# Swapping side chains in a minibinder for orotate phosphoribosyltransferase

The target is orotate phosphoribosyltransferase from Clostridia.

Target sequence: MKREEIEKMLKETGVIQEGHFVLTSGRHANIYMQCAKVLQYPEYAAKLAGEIAEKWKDTEIDVVIGPALGGVVLSYAAAEQIGVRSLFSERKNGSMQLRRGFDIKKGEKVLIVEDVVTTGGSVKEVIELMEEKKADIVGISSIIDRSSGNADFKYQFKPLLKVDIKSYKANECELCQKGIPVTRPGSRA

Starting binder sequence: GEDDDSEFDRDERREEYRIQYQAFMKYFRAHLSKGGGSRERREERREHFRWILEVFQEEMEEFQNEERDEDDRDRDSDRRRRRRSSSS

The two are predicted to dock like this:
Amino acid sequence: MKREEIEKMLKETGVIQEGHFVLTSGRHANIYMQCAKVLQYPEYAAKLAGEIAEKWKDTEIDVVIGPALGGVVLSYAAAEQIGVRSLFSERKNGSMQLRRGFDIKKGEKVLIVEDVVTTGGSVKEVIELMEEKKADIVGISSIIDRSSGNADFKYQFKPLLKVDIKSYKANECELCQKGIPVTRPGSRA
Amino acid sequence: GEDDDSEFDRDERREEYRIQYQAFMKYFRAHLSKGGGSRERREERREHFRWILEVFQEEMEEFQNEERDEDDRDRDSDRRRRRRSSSS
């Protein structure tokens, strides 16, 4: 799929919403994202997972892992496209863990997936978990990278789409200056 | 998602959980209804689905416990203020 086709799919399903949003930090933003809105469609999840698999077609992979909750569907779909097993990690008691009897053998080749990378914090926790297991991390993929280059992983990162989100202090917000009304995500009155 | 929940308040996080739950149910319900594949692959799908349901149940319980704890703190604060008023 071309970049434009991915963007169209994400906009039509409502993953990417343009507007004027106020964050808990008090900052304002022009874009809100929720990848579950596209991943609820198995056909679209399979297409996006297929694009991830294509990016790694020349790399040997034994397992795909993603952090719960956002990475669970994508991890499963990508593992199915590649033909390998799928895992998910969970945060429990403040710590990212493998639960449910999941495990990784030393030297297994692991692809890490996430639906959206913002700071990269959750992916870094999965990286640490995989390193503790002595896995061979082949890289990271996501549907969206909105980190603005600030997600510095020591492994190769191949997102499907980079999105540049504008964020402002409330008193410096261009959207306020233009008089665009504030919208809360998920409130569609 | 837990990767960036610090950007949005608790009401928006609740909506995100609801949306993710609906997405999982739609995805895995469709996946389980498909024929084909080996018996072993079909059983792996059923186990994965069962574990995902457990994850959502646990996360929702933890989320509800956090709401109760916040409500209790607010109620204790109100009770503390009222006790000071009535003692004068």

All structures here are computed models, and all binding outcomes are predictions drawn from them, not measurements.

## Trial 1: F28E/E58D

Checked computationally, F28E/E58D looks like a downgrade. In the starting binder, Phe28 on helix 1 rests against target Tyr76, and Glu58 on helix 2 forms salt bridges with target Arg99 and Arg100. The variant cannot be placed reliably on the target, so its contacts are unknown. Either putting a charge at an aromatic contact or shortening the acid could be responsible. The starting design is kept.

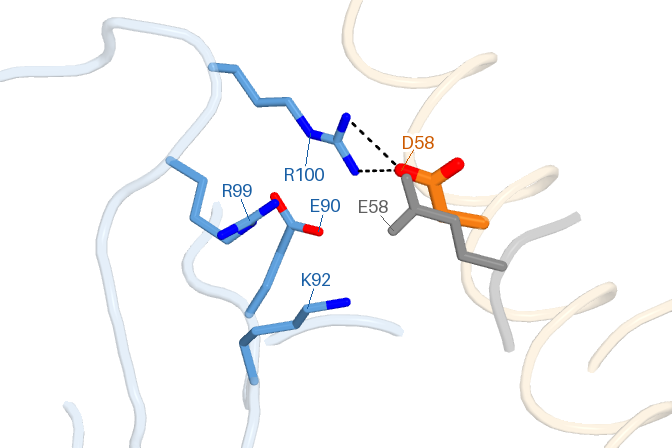
E58D, with the old side chain in gray, the new one in orange, and target Glu90, Lys92, Arg99 and Arg100 in blue. Throughout, dashed lines are the polar contacts of just the one model drawn; a bond that most other predictions lack is treated as absent in the text.

## Trial 2: E12L

The prediction is that E12L leaves binding essentially unchanged. Binder Glu12, on helix 1, lies against target Pro185, and leucine does the same. The more hydrophobic side chain finds no new partner, and the swap is dropped.

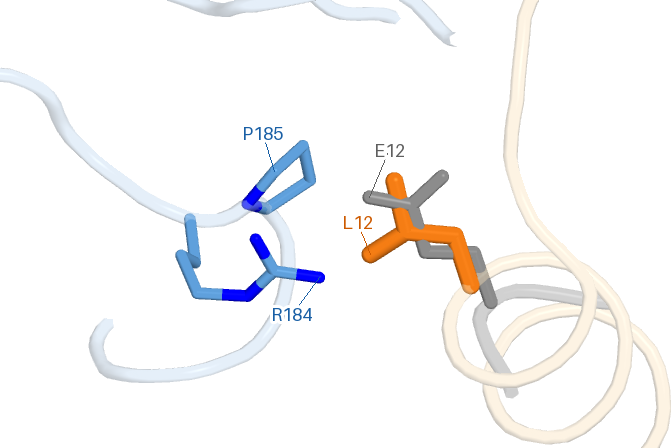
E12L beside target Arg184 and Pro185.

## Trial 3: E62L

Should E62L be made, recognition of the target is expected to stay much the same. Binder Glu62, on helix 2, pairs with target Lys92, whereas leucine makes no lasting contact. That salt bridge seems to add little, as is common when water competes for the charges. Glu62 stays.

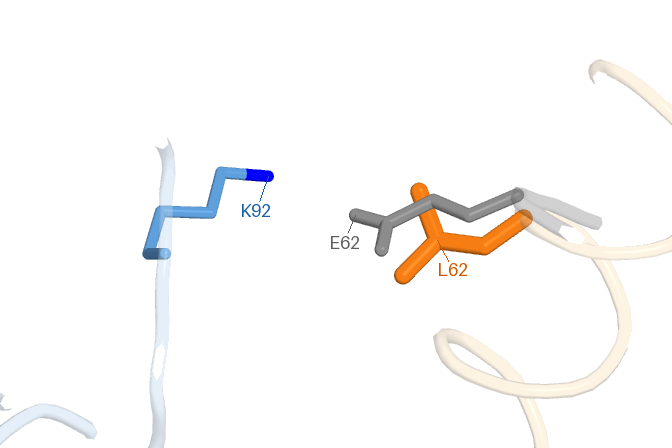
E62L with target Lys92.

## Trial 4: F8L/Y27F

With F8L/Y27F in place, predicted binding is about the same as for the best design so far. In the binder's opening loop, Phe8 contacts target Leu23 and Tyr32, while leucine only grazes target Thr24. On helix 1, Phe27 keeps the tyrosine's contacts with target Pro42, Ala45, Val73 and Tyr76. Neither the loop's ring nor the hydroxyl appears essential here. Neither swap is kept.

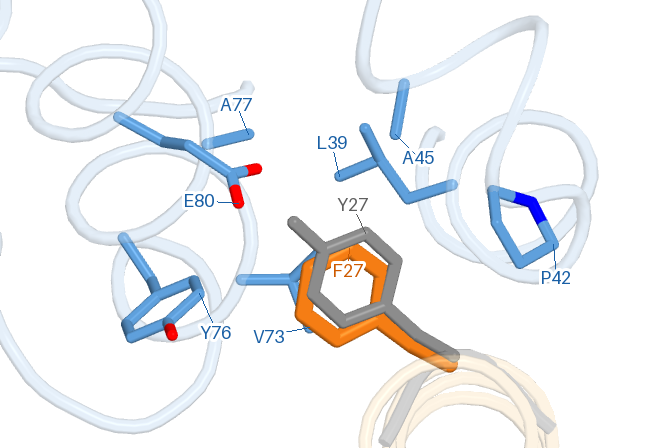
Y27F among target Pro42, Ala45, Val73 and Tyr76.

## Trial 5: E7I/E54W

In the models, E7I/E54W looks like a wash. Binder loop residue 7 trades backbone hydrogen bonds to target Thr24 and a salt bridge to target Arg146 for packing against target Phe21, Tyr32 and Pro185. Its neighbors form new backbone hydrogen bonds, suggesting an adaptable loop. On binder helix 2, Trp54 only brushes target Arg100, the glutamate's salt-bridge partner. Gains and losses may cancel, and both swaps are dropped.

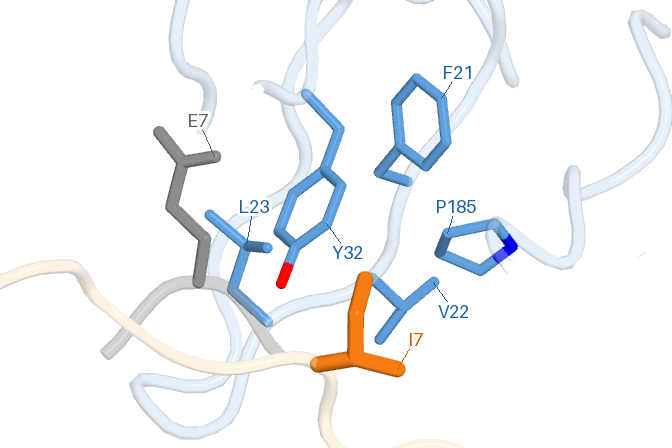
E7I near target Phe21, Tyr32 and Pro185, with the old binder laid onto the new pose.

## Trial 6: D9P/Y27F

The expectation is that D9P/Y27F leaves binding about where it was. Binder loop residue Asp9 pairs with target Arg184, while proline merely skims target Thr24. Binder Phe27 holds target Pro42 and Tyr76 but this time loses Ala45 and Val73. The contacts do not explain why these losses cost so little. The starting design remains the best so far.

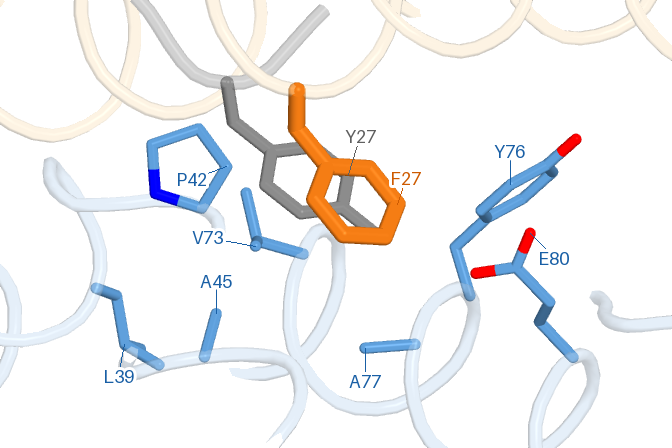
Y27F with target Pro42, Ala45, Val73 and Tyr76.

## Trial 7: E2S/V55L

Should E2S/V55L be made, recognition is predicted to improve. In the binder's loop, Glu2 hardly reaches target Ser122, whereas serine hydrogen-bonds to the backbone of target Ala68. On helix 2, Leu55 keeps valine's contacts with target Phe88 and Glu90 and extends to Ala68 and Leu69, plausibly filling spare room.

Elsewhere, binder Tyr27 gains a hydrogen bond to target Glu80, while binder Phe24 loses its packing. Neither swap can take the credit alone, and both are carried forward.

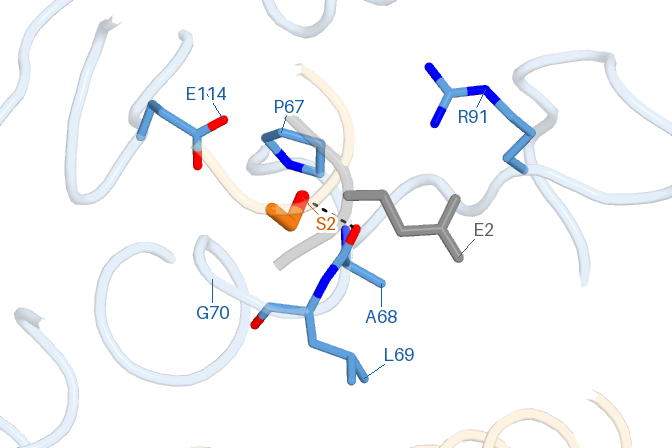
E2S near target Ala68, Leu69 and Gly70.

## Trial 8: E54D

With E54D in place, modeled binding roughly matches that of the best design so far. Aspartate is one carbon shorter than binder Glu54 and loses the salt bridge to target Arg100. As in trial 5, that pairing seems dispensable. The swap is not kept.

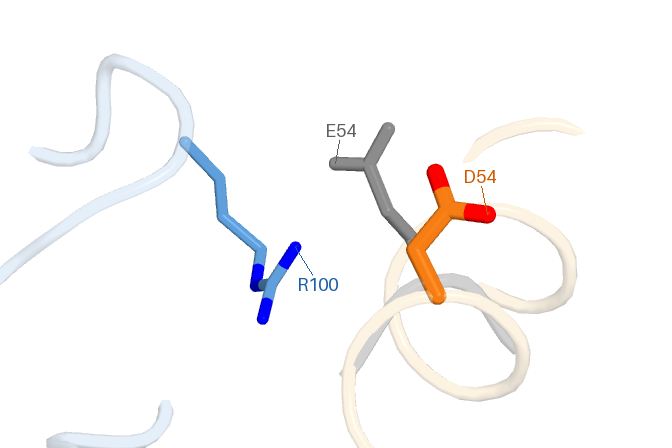
E54D beside target Arg100.

## Trial 9: E12L

Modeled on the updated binder, E12L again looks neutral. Binder Leu12 now reaches target Tyr32 as well as the glutamate's partner, target Pro185. An added contact does not guarantee a better design, and Glu12 stays.

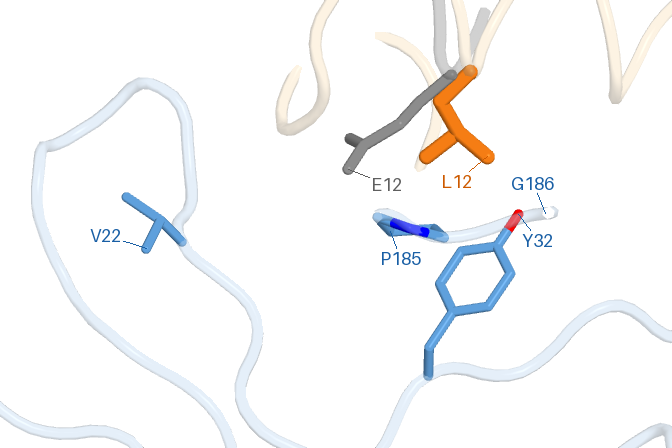
E12L with target Val22, Tyr32, Pro185 and Gly186.

## Trial 10: F24K

The prediction is that F24K weakens binding. Binder Phe24, on helix 1, by now only grazes target Val73, while lysine lies against target Leu69 and Val73. Those neighbors are hydrophobic, so the likely cost is a charge drawn away from water without a partner. Binder Tyr27 also loses its hydrogen bond to target Glu80. Phe24 is retained.

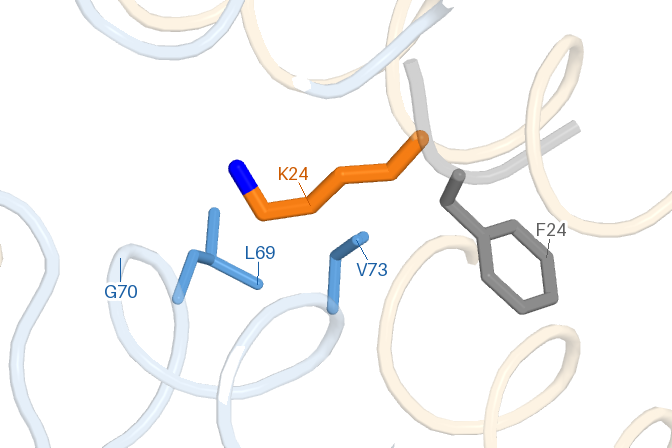
F24K near target Leu69, Gly70 and Val73.

## Trial 11: F28D/L55I

Should F28D/L55I be made, recognition is expected to deteriorate. Binder Asp28 gives up the ring's contact with target Tyr76 and finds no stable replacement. Binder Ile55 keeps most of leucine's partners, exchanging target Ala68 for Arg100. Both trials with an acid at position 28 fare worse, which points to the missing ring, although neither isolates it. Both swaps are dropped.

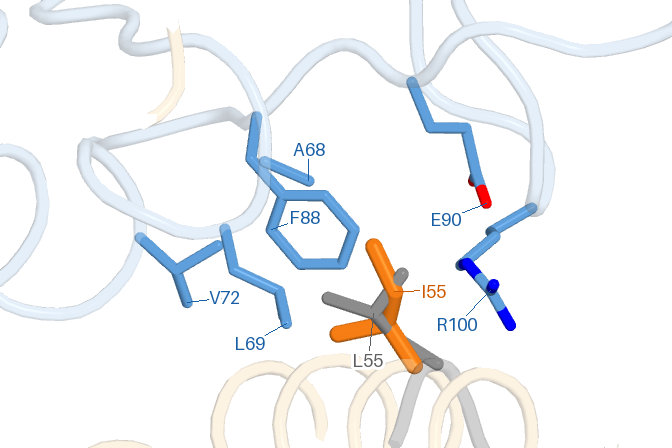
L55I among target Ala68, Leu69, Phe88, Glu90 and Arg100.

## Trial 12: I52A

With I52A in place, predicted binding is stronger than for the best design so far. Binder Ile52, on helix 2, touches target Val72 and Phe88, and alanine keeps only Phe88. Other contacts shift: binder Gln20 gains a hydrogen bond to target Asp115, while binder Ser2 loses its bond to target Ala68. A smaller side chain may let the helices settle more comfortably against the target. I52A is carried forward.

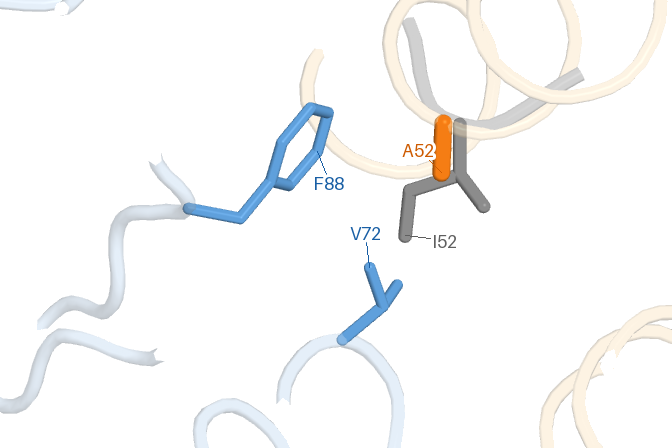
I52A beside target Val72 and Phe88.

## Trial 13: A52Q

Checked computationally, A52Q looks like a large downgrade. Binder Gln52 touches target Phe88 and regains Val72, but brings a polar amide to these nonpolar residues. Hydrogen bonds from binder Gln20 to target Asp115 and from binder Trp51 to the backbone of target Arg100 disappear. Taken with isoleucine and alanine, this suggests a tight site that suits something small and nonpolar. Ala52 stays.

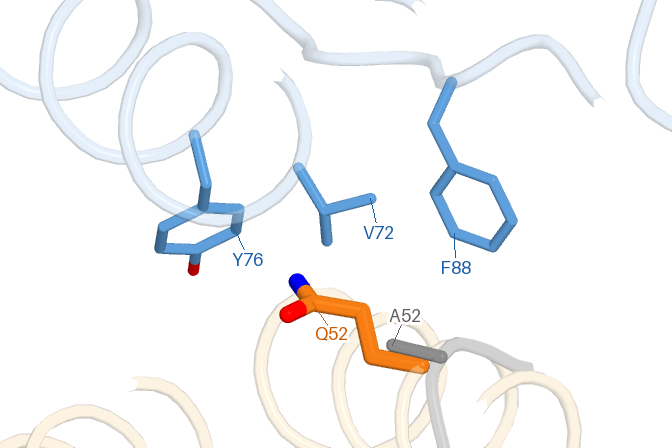
A52Q with target Val72, Tyr76 and Phe88.

## Trial 14: E58K

The expectation is that E58K weakens binding. Binder Glu58 bridges to target Arg99 and Arg100, despite lying near target Glu90. Lysine loses both bridges and puts a positive charge close to target Lys92 and Arg99. Attraction probably turns to repulsion in this mostly basic patch, and Glu58 is retained.

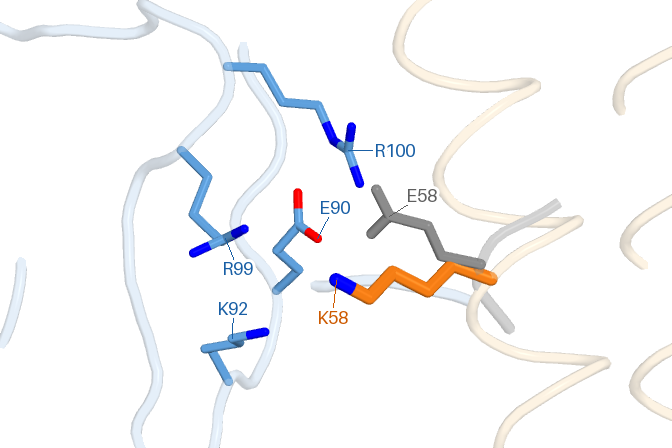
E58K among target Glu90, Lys92, Arg99 and Arg100.

## Trial 15: H31L

Should H31L be made, recognition is predicted to improve. Binder His31, on helix 1, lies against target Glu80, whereas leucine rests on the ring of target Tyr76. Binder Arg41 and Arg45, on helix 2, now form salt bridges with that glutamate. Leucine may help both by covering the ring and by leaving the acid free for charged partners. H31L is carried forward.

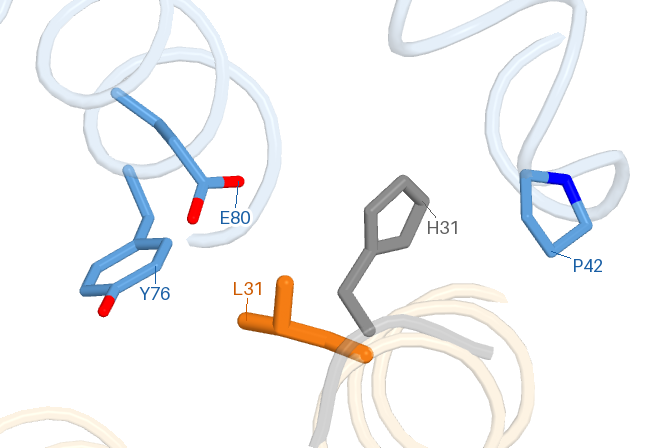
H31L near target Pro42, Tyr76 and Glu80.

## Trial 16: F28Y/L31I

With F28Y/L31I in place, modeled binding is weaker than for the best design so far. Binder Tyr28 still meets target Tyr76, but binder Ile31 contacts target Glu80 instead of that ring. Isoleucine branches closer to the backbone than leucine and may fit less well, or the new hydroxyl may be poorly accommodated. The trial cannot separate these effects, and neither swap is kept.

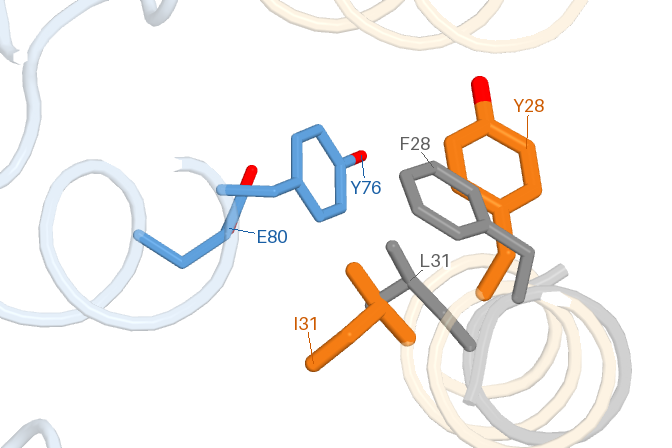
F28Y/L31I beside target Tyr76 and Glu80.

## The final design

The best design overall carries E2S/H31L/I52A/V55L. It is predicted to bind far better than the start, and its interface is modeled with confidence.

Final binder sequence: GSDDDSEFDRDERREEYRIQYQAFMKYFRALLSKGGGSRERREERREHFRWALELFQEEMEEFQNEERDEDDRDRDSDRRRRRRSSSS

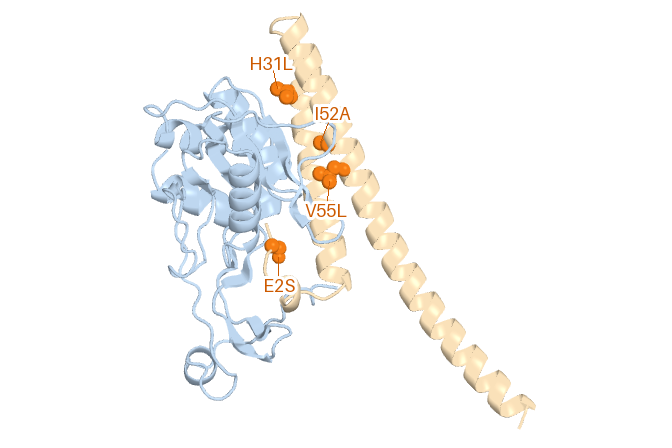
The whole final complex, with the target in pale blue, the binder in pale orange, and side chains that differ from the start as orange spheres.

## What this target wants from a binder

The predictions favor two helices with a largely nonpolar contact face. On helix 1, they favor an aromatic ring at binder position 27 against target Pro42, Ala45 and Val73, with binder Phe28 and Leu31 covering target Tyr76. On helix 2, they favor a small alanine at 52 against target Phe88. Leucine at 55 reaches target Ala68 and Leu69, though its benefit is seen only together with E2S. Binder Tyr17, Ile19, Ala23, His48, Trp51 and Phe56 also line the interface, but no swap tests them.

Around this face, the predictions favor complementary charges: glutamate at binder position 58 for target Arg99 and Arg100, and probably binder Arg41 and Arg45 for target Glu80. The salt bridges from binder positions 54 and 62 appear optional, and the trials that change 7, 8, 9 and 12 make little difference.

On the binder, the predictions disfavor lysine at 24 or 58 and, most strongly, glutamine at 52. Acids at 28 and the F28Y/L31I combination also look best avoided, although that evidence comes only from paired swaps.